Sequence changes in a nanobody modelled against a MOSC domain protein

The target is a MOSC domain-containing protein from Bacillaceae.

Target sequence: MGKVVALSIGKEKSFTWKERNIQSAIGKEKVNEAILTFDGFVGDGVANTAFHGGKERAVCYYPYEHYKKWEEEFKATINPPAFGENICGTEFTEHNTYIGDIFSLGDAVVQVTQGRVPCSTISKYNQIDTFLSRIVETCYTGYFLKVLEEGVVSERSTFQLLDRPQDKVSVWDATKVMLLDRKNKDAMLSILQIEQLAEDWKNRYKKALEKIN

Starting nanobody, numbered sequentially along the chain: QVQLQESGGGLVQAGGSLRLSCAASGGDFDIFEMAWFRQAPGKAREFAAGIYLVVDDTDYEDSVKGRFTISRDNAKNTMYLQMNSLKPEDTAVYYCAAGDDVPMDFFDNEPGYDYWGKGTQVTVSS

This is the structural model for those sequences.
């Protein structure tokens, strides 16, 4: 049974990293509960709509299981939310979650649309220079969900699988191709068959396929 | 902060070869993508060749494919552009660029590069 470990929302904040000022919604703040609408959590915001915007990215999920791994690897304390996630949860990692999976999340219902292309704000926020490289190498990126039914979500909510429209392409499989294996024609063609895959990711696989030919 | 220094430009006869180098220094964080861009007189700057450093995947503008080879030497923190069978049309200022983020669309996206060299002149005479 999946559990919410931390529920976080947040507006854009200014960060200083290597003498650059950047605006990002990374560094969200924990809340006890929030209303989840088709557009995302009330009070949530983004600095760069290219990877945070749109209804297909309404909820950002990060597996709690990876926090211990990262703390051991970097010998650091890393507390949720460290990856800009709304939901830090248990049981459902990139490996055992599939594109199109439908979950109850508190009173809401959500559906997995894509993995995540992580960005350097993760390294900058956590002040761990090699964090982004290691996230990319492992594909422990978290994933995005769209909202099928609105509702209240709390830090005590559960995250339960309701339906699995396809079981051939996990979030990890799709993310690995996206980040590490962009010349794998057969894999991209297979992933493109998944109706529930986010339109942005469909377009990226199509563009990559054009370059192979 | 990362600083990029190009070298190896110069004057060469058509059909000849040059090897450009881009030395990277001063970085405290990962570089995910590096590229060579070029700007011919009176033209917009354009992508020539790129390398995705996570898996050493490369890409090339069609006009240079088969003639140019991008590579890197991790021991020296240096990226190279081997340019063979040079043509007068290859005359340009060549810029090294690097991005410290995972690329959204591989290569040919100037806004995706955070660091730029000052450029090195390549002149190909007939």
């Amino acid at each position: 049974m999946g559990k919410v470990v931390a529920l976080s929302i947040g507006k854009e904040k200014s960060f200083t990293w290597k003498e650059r000022n950047i605006q990002s919604a990374i560094g969200k703040e924990k809340v006890n509960e929030a209303i989840l609408t088709f557009d995302g959590f009330v009070g949530d915001g983004v600095a760069n709509t290219a990877f945070h915007g749109g209804k297909e990215r309404a909820v950002c999920y990060y597996p709690y299981e990876h926090y211990k791994k990262w703390e051991e690897e970097f010998k650091a304390t890393i507390n949720p939310p460290a990856f800009g996630e709304n939901i830090c949860g248990t049981e459902f990692t990139e490996h055992n979650t599939y594109i199109g999976d439908i979950f109850s999340l508190g009173d809401a219902v959500v559906q997995v649309t894509q993995g995540r292309v992580p960005c350097s704000t993760i390294s900058k926020y956590n002040q761990i220079d090699t964090f982004l490289s290691r996230i990319v190498e492992t594909c422990y990126t978290g994933y995005f969900l769209k909202v099928l039914e609105e509702g209240v979500v709390s830090e005590r909510s559960t995250f339960q699988l309701l339906d699995r429209p396809q079981d051939k392409v996990s979030v990890w499989d799709a993310t690995k191709v996206m980040l590490l294996d962009r010349k794998n024609k057969d894999a991209m063609l297979s992933i493109l068959q998944i109706e529930q895959l986010a339109e942005d990711w469909k377009n990226r696989y199509k563009k990559a396929l054009e370059k192979i030919n | 902060q990362v600083q990029l220094q190009e070298s190896g430009g110069g004057l060469v006869q058509a059909g000849g070869s040059l090897r450009l180098s881009c030395a990277a220094s001063g970085g405290d964080f990962d570089i995910f993508e590096m590229a060579w861009f070029r700007q011919a007189p009176g033209k917009a700057r354009e992508f020539a060749a790129g390398i995705y450093l996570v898996v050493d995947d490369t890409d090339y503008e069609d006009s240079v494919k088969g003639r140019f080879t991008i590579s890197r030497d991790n021991a020296k923190n240096t990226m190279y552009l081997q340019m063979n069978s040079l043509k007068p049309e290859d005359t340009a200022v060549y810029y090294c660029a690097a991005g410290d983020d995972v690329p959204m669309d591989f290569f040919d996206n100037e806004p995706g590069y955070d660091y730029w060299g000052k450029g090195t002149q390549v002149t190909v005479s007939s």

All structures and binding outcomes described here come from computation, and none has been measured experimentally.

The first candidate, D105V, gives a predicted loss in affinity against the starting design, which remains the reference. In CDR3, D105 lies against target K207 and forms a salt bridge with it. Valine keeps the packing but cannot pair with the charge, and nearby F106 loses a backbone hydrogen bond to target K211. These polar losses probably outweigh the contacts gained elsewhere.

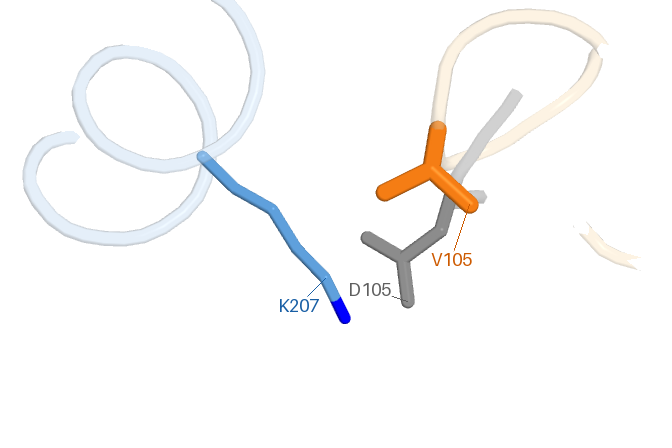
D105V beside target K207, with the old side chain in gray, the new one in orange and target residues in blue. Only one of the repeated predictions is pictured each time, with dashes for its possible hydrogen bonds; the text goes by what most predictions agree on, which may be fewer bonds.

Applied to the reference, Y52E+D105Y+Y115E is predicted to disfavor binding strongly, and no reliable complex emerges. Y52 in CDR2 had hydrogen-bonded to the backbone of target L179, D105 had paired with target K207, and Y115 in CDR3 had only grazed target R20. Removing two polar anchors together is a plausible cause, though no single change can be blamed.

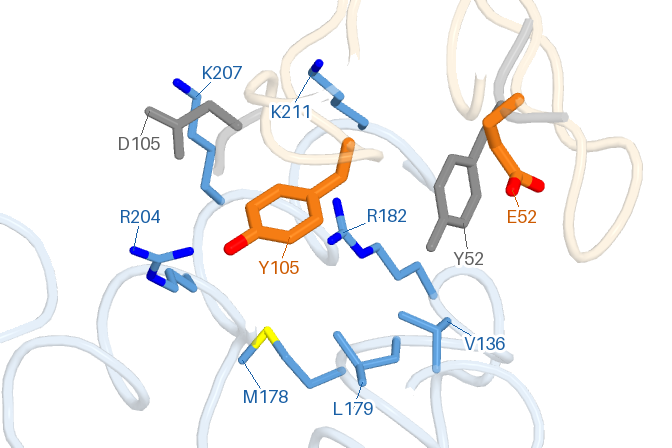
D105Y and Y52E overlaid on the reference pose, near target L179, R182 and K207.

For the P111S variant, predicted affinity falls sharply, and the model cannot place the binder with confidence. P111 in CDR3 has no stable contact with the target, so contacts do not explain the result. Proline restricts the backbone, and serine may loosen the loop in this sequence background.

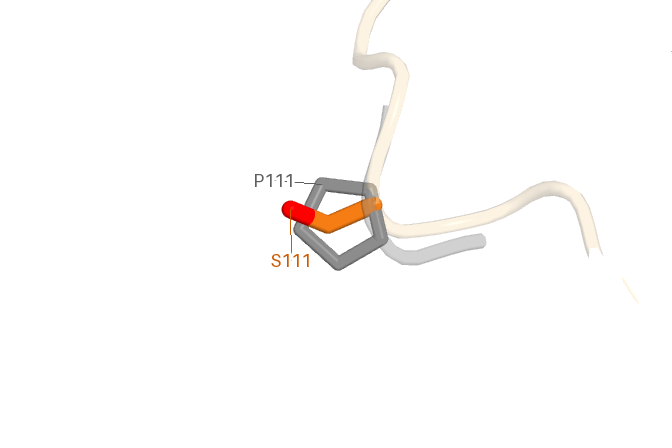
P111S overlaid on the reference pose, with no target residue near enough to show.

F29Y+D57P+Y115A reads as a large predicted loss, again without a dependable pose. In the reference, F29 in CDR1 rests on target K18, D57 in CDR2 rests on target K183, and Y115 is at the margin. Proline could distort CDR2 and alanine removes most of a large side chain, but these effects cannot be separated.

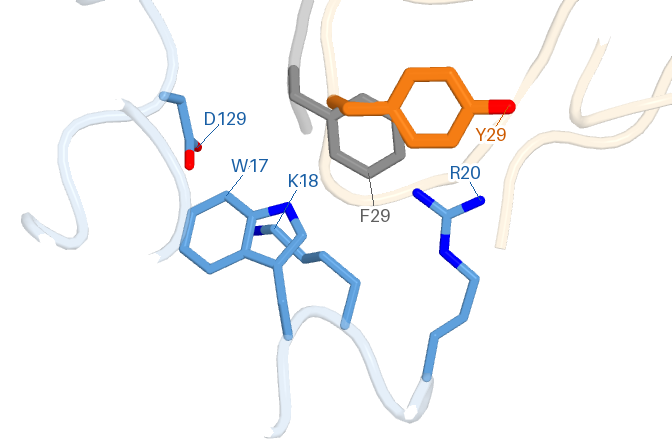
F29Y overlaid on the reference pose, near target W17, K18, R20 and D129.

Introduced into the reference, D28T is predicted to be roughly binding-neutral and is not retained. D28 in CDR1 only brushes target K18 and D129, and threonine keeps just the faint D129 contact. D105 also stops packing against target K207. The acid at position 28 appears to contribute little in this pose.

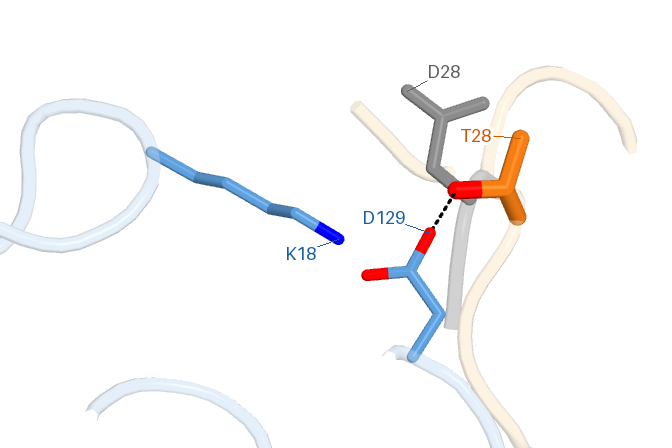
D28T beside target K18 and D129.

With D30P+D108E, predicted affinity rises, and this candidate becomes the reference. In CDR1, D30 had hydrogen-bonded to target S133, whereas proline lies against target T130. Its neighbor F29 gains packing with target S123, K124 and D129, suggesting that proline holds the loop in a better-fitting shape. In CDR3, the longer E108 just reaches target K211, where D108 had no lasting contact. Either change could carry the gain.

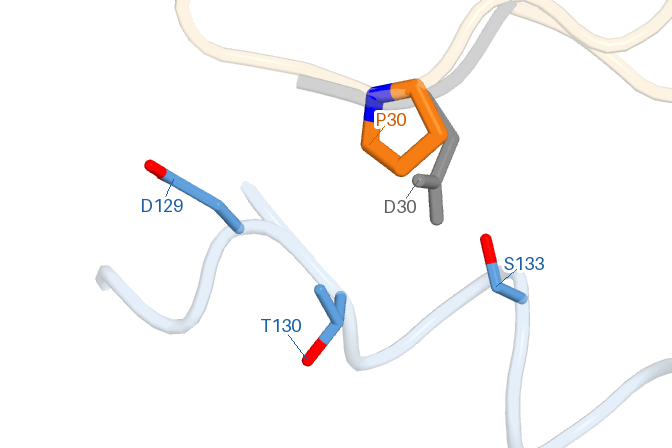
D30P beside target D129, T130 and S133.

F29L+V55T+D101E yields a further predicted gain and is carried forward. L29 keeps the contacts with target W17 and D129 but gives up S123 and K124. T55 in CDR2, similar in shape to valine, still sits on target L180. E101 in CDR3 preserves the hydrogen bonds to the side chain and backbone of target S120, while losing contact with target C119. Binder Y52 also gains packing against target R182. These conservative changes may refine the fit, but the contacts do not show which one matters.

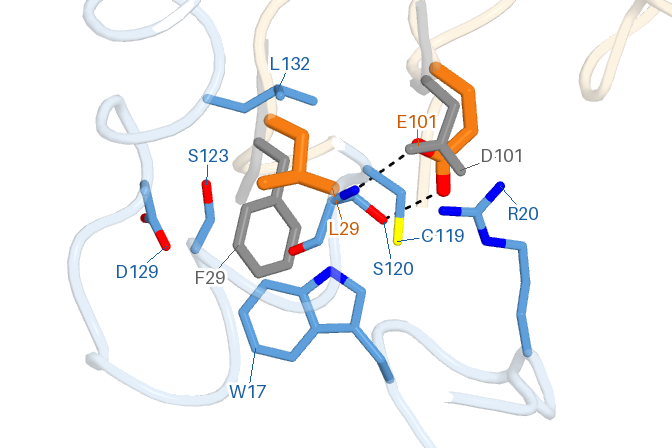
D101E and F29L among target W17, C119, S120, S123 and D129.

In the updated reference, E101K is predicted to disfavor binding. Lysine loses both hydrogen bonds to target S120 and finds no steady partner, and binder D57 loses contact with target K183. Aspartate and glutamate can both accept hydrogen bonds at this site, whereas a charged lysine cannot, which probably explains the decline.

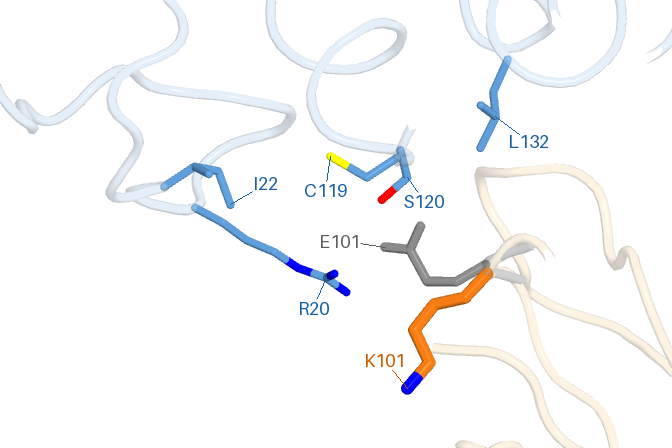
E101K near target R20, C119, S120 and L132.

For P103E+M104Q+Y115E, predicted affinity drops steeply and no credible pose is found. In CDR3, the P103 backbone had hydrogen-bonded to target R182, and M104 had packed against target V117 and R204. Y115 had no persistent contact. The changes remove a backbone constraint and make a hydrophobic contact polar, and either could unsettle the loop.

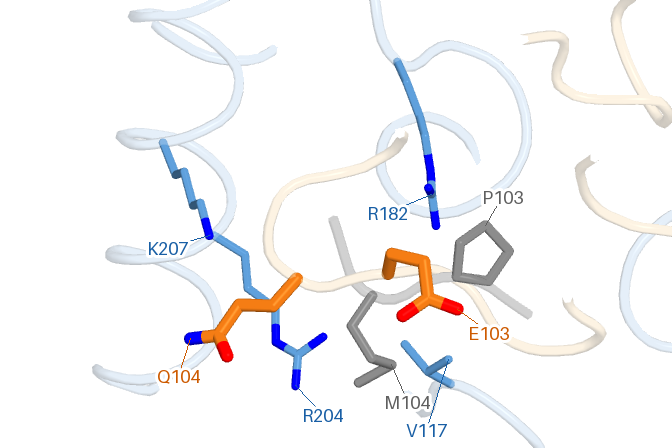
M104Q and P103E overlaid on the reference pose, near target V117, R182, R204 and K207.

Y52S+F107T+Y115I amounts to a large predicted loss, with the binder's placement left uncertain. Serine is probably too short to replace Y52 against target L179 and R182. Neither F107 nor Y115 in CDR3 steadily touches the target, but both rings may support the binder's own structure. All four candidates that alter Y115 lose a reliable pose, although none alters it alone.

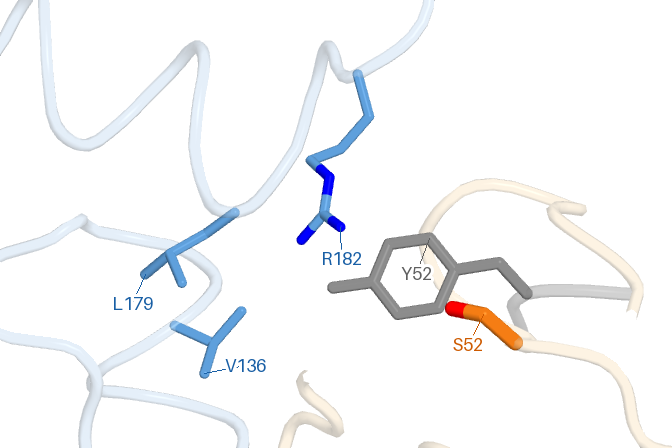
Y52S near target V136, L179 and R182.

Applied to the reference, T55I+D100E+F106M is predicted to disfavor binding heavily, and the complex is again unresolved. T55 had rested on target L180. In CDR3, D100 had lightly touched target S120 and L132, and F106 had packed against target R182 and K211. Losing a ring that lies along these long side chains may be costly, but the cause is not isolated.

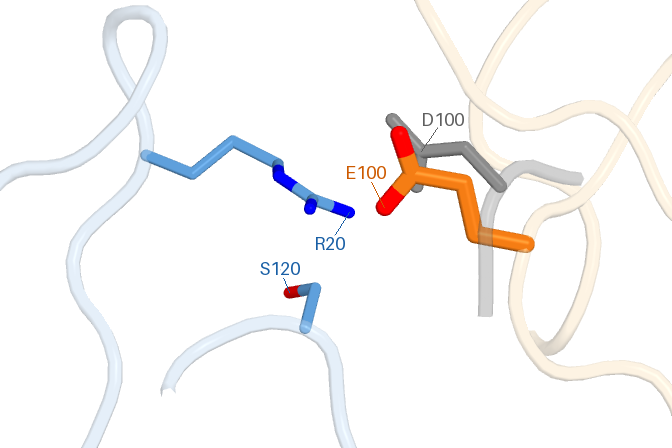
D100E overlaid on the reference pose, near target R20 and S120.

For the L29Y variant, predicted affinity stays about level, so leucine is kept. Tyrosine retains target D129 and trades W17 for S123 and K124. Elsewhere, D105 gains a salt bridge with target R204 while F32 loses contact with target V136. The site seems to accept different bulky side chains, and this result suggests that tyrosine alone does not account for the earlier F29Y+D57P+Y115A outcome.

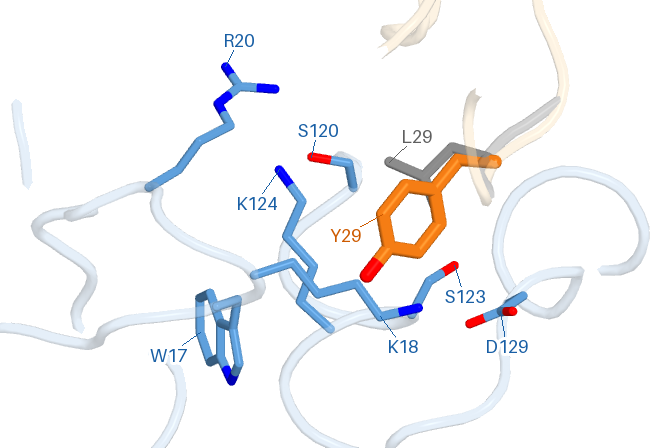
L29Y among target W17, S123, K124 and D129.

P111S, tested on the current reference, gives a predicted gain in affinity and is adopted. Neither residue holds a contact with the target, but binder M104 now also packs against target M178, which suggests an indirect adjustment of CDR3. The same change was strongly unfavorable in the starting design, so its modelled effect appears to depend on the five changes accepted since.

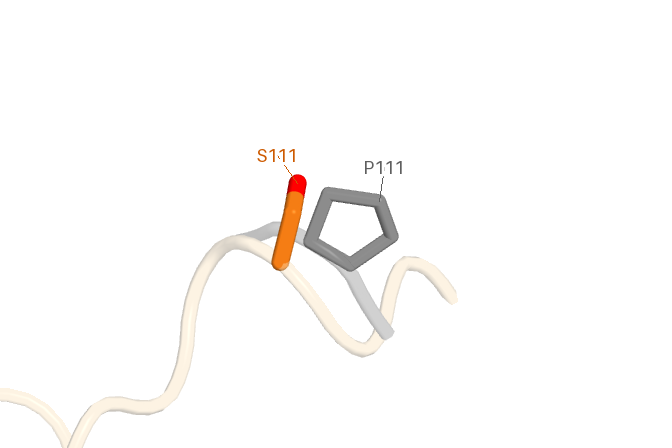
P111S, with no target residue near enough to show.

Added to this reference, P30A+Y52F+E108I is predicted to disfavor binding strongly, and the pose shifts. Alanine loses the contact with target T130. Phenylalanine still packs on target R182 but lacks the hydroxyl that bonded to the L179 backbone. Isoleucine removes the salt bridge that E108 by now forms with target K211. Binder D28 also loses its acquired packing on target W17 and K18 and its salt bridge to K18. New contacts from E33 and V54 apparently fail to offset these combined losses.

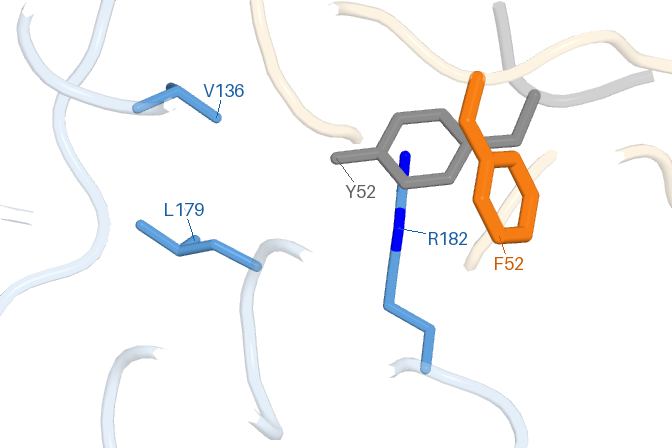
Y52F near target V136, L179 and R182.

With L29A+D57S, predicted affinity falls markedly. Alanine loses target W17 and scarcely reaches D129, while serine keeps only a faint contact with target K183. Binder D28 also separates from target W17, although D100 gains a salt bridge with target R20. The changes probably strip packing from both CDR1 and CDR2, and their individual shares are unknown.

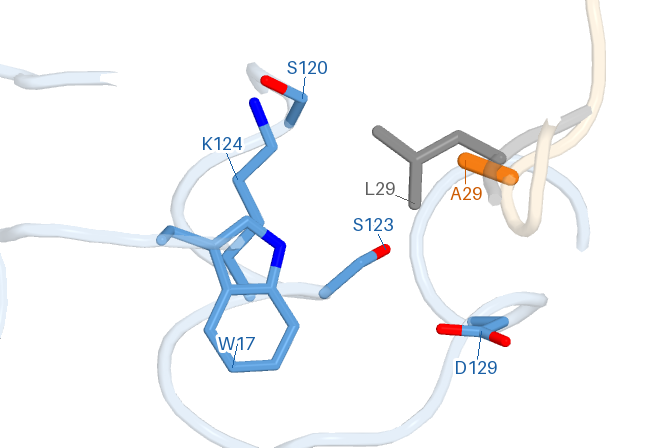
L29A near target W17, S123, K124 and D129.

E33Y comes out as a predicted loss in affinity. This CDR1 position has no consistent target contact with either side chain. Binder L29 gains contact with target K124, but V102 in CDR3 loses its hydrophobic packing on target L132. The larger ring may disturb CDR3 indirectly, though the contacts give only a partial explanation.

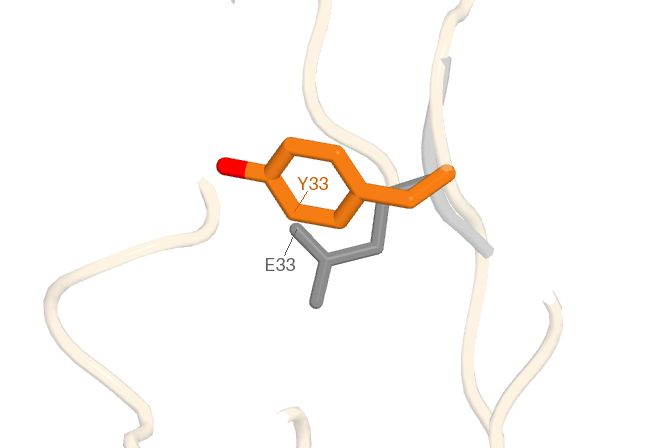
E33Y, with no target residue near enough to show.

Applied to the reference, G112N is predicted to disfavor binding. Neither residue at this CDR3 position engages the target. However, binder D28 loses target W17 and K18, including the salt bridge, and approaches the like-charged target D129. P30 and F106 gain some packing. Glycine may permit a backbone shape that keeps the binder aligned across the interface.

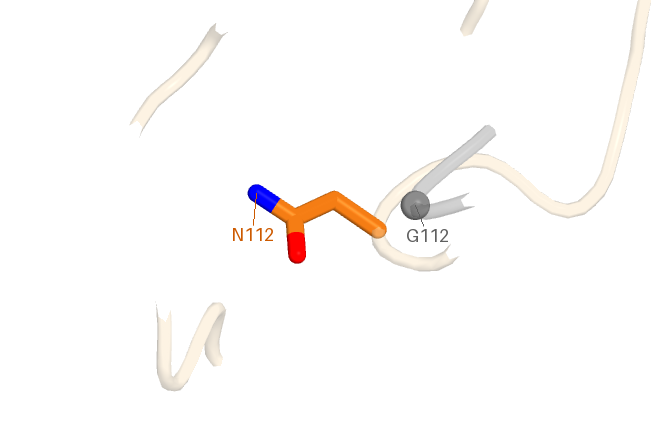
G112N, with no target residue near enough to show.

The best design overall carries F29L+D30P+V55T+D101E+D108E+P111S. It has a confidently modelled interface and is predicted to bind far better than the starting nanobody.

Final sequence: QVQLQESGGGLVQAGGSLRLSCAASGGDLPIFEMAWFRQAPGKAREFAAGIYLVTDDTDYEDSVKGRFTISRDNAKNTMYLQMNSLKPEDTAVYYCAAGDEVPMDFFENESGYDYWGKGTQVTVSS

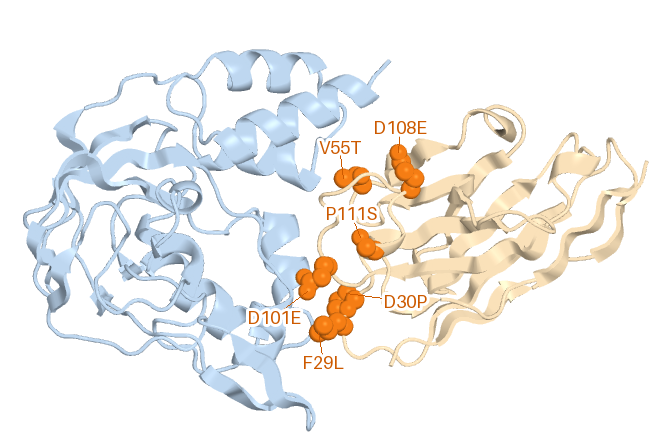
The final complex, with the target in pale blue, the binder in pale orange and the side chains that differ from the start as orange spheres.

The predictions favor a binder that meets this target's lysines with acids and its nonpolar patches with hydrophobic side chains. In CDR1, they favor a bulky residue at 29, leucine or tyrosine, beside target D129, together with P30 on target T130 and F32 across target L132, S133 and V136. D28 pairs with target K18 in the final pose. In CDR2, Y52 supplies both a ring for target R182 and a hydroxyl for the L179 backbone, while T55, D57 and D59 meet target L180, K183 and K211, respectively.

In CDR3, the predictions favor an acid at 101 for target S120, hydrophobic V102 and M104 around target V117, and P103 with its backbone bond to target R182. F106 and E108 both engage target K211, and aspartate fares better than valine at 105. They argue against lysine at 101, tyrosine at 33 and asparagine at 112. From combined changes only, they also caution against replacing Y52 or Y115 and against shrinking positions 29 and 57 together. Residues without direct contacts can still matter, and serine at 111 is favored only in the later sequence background.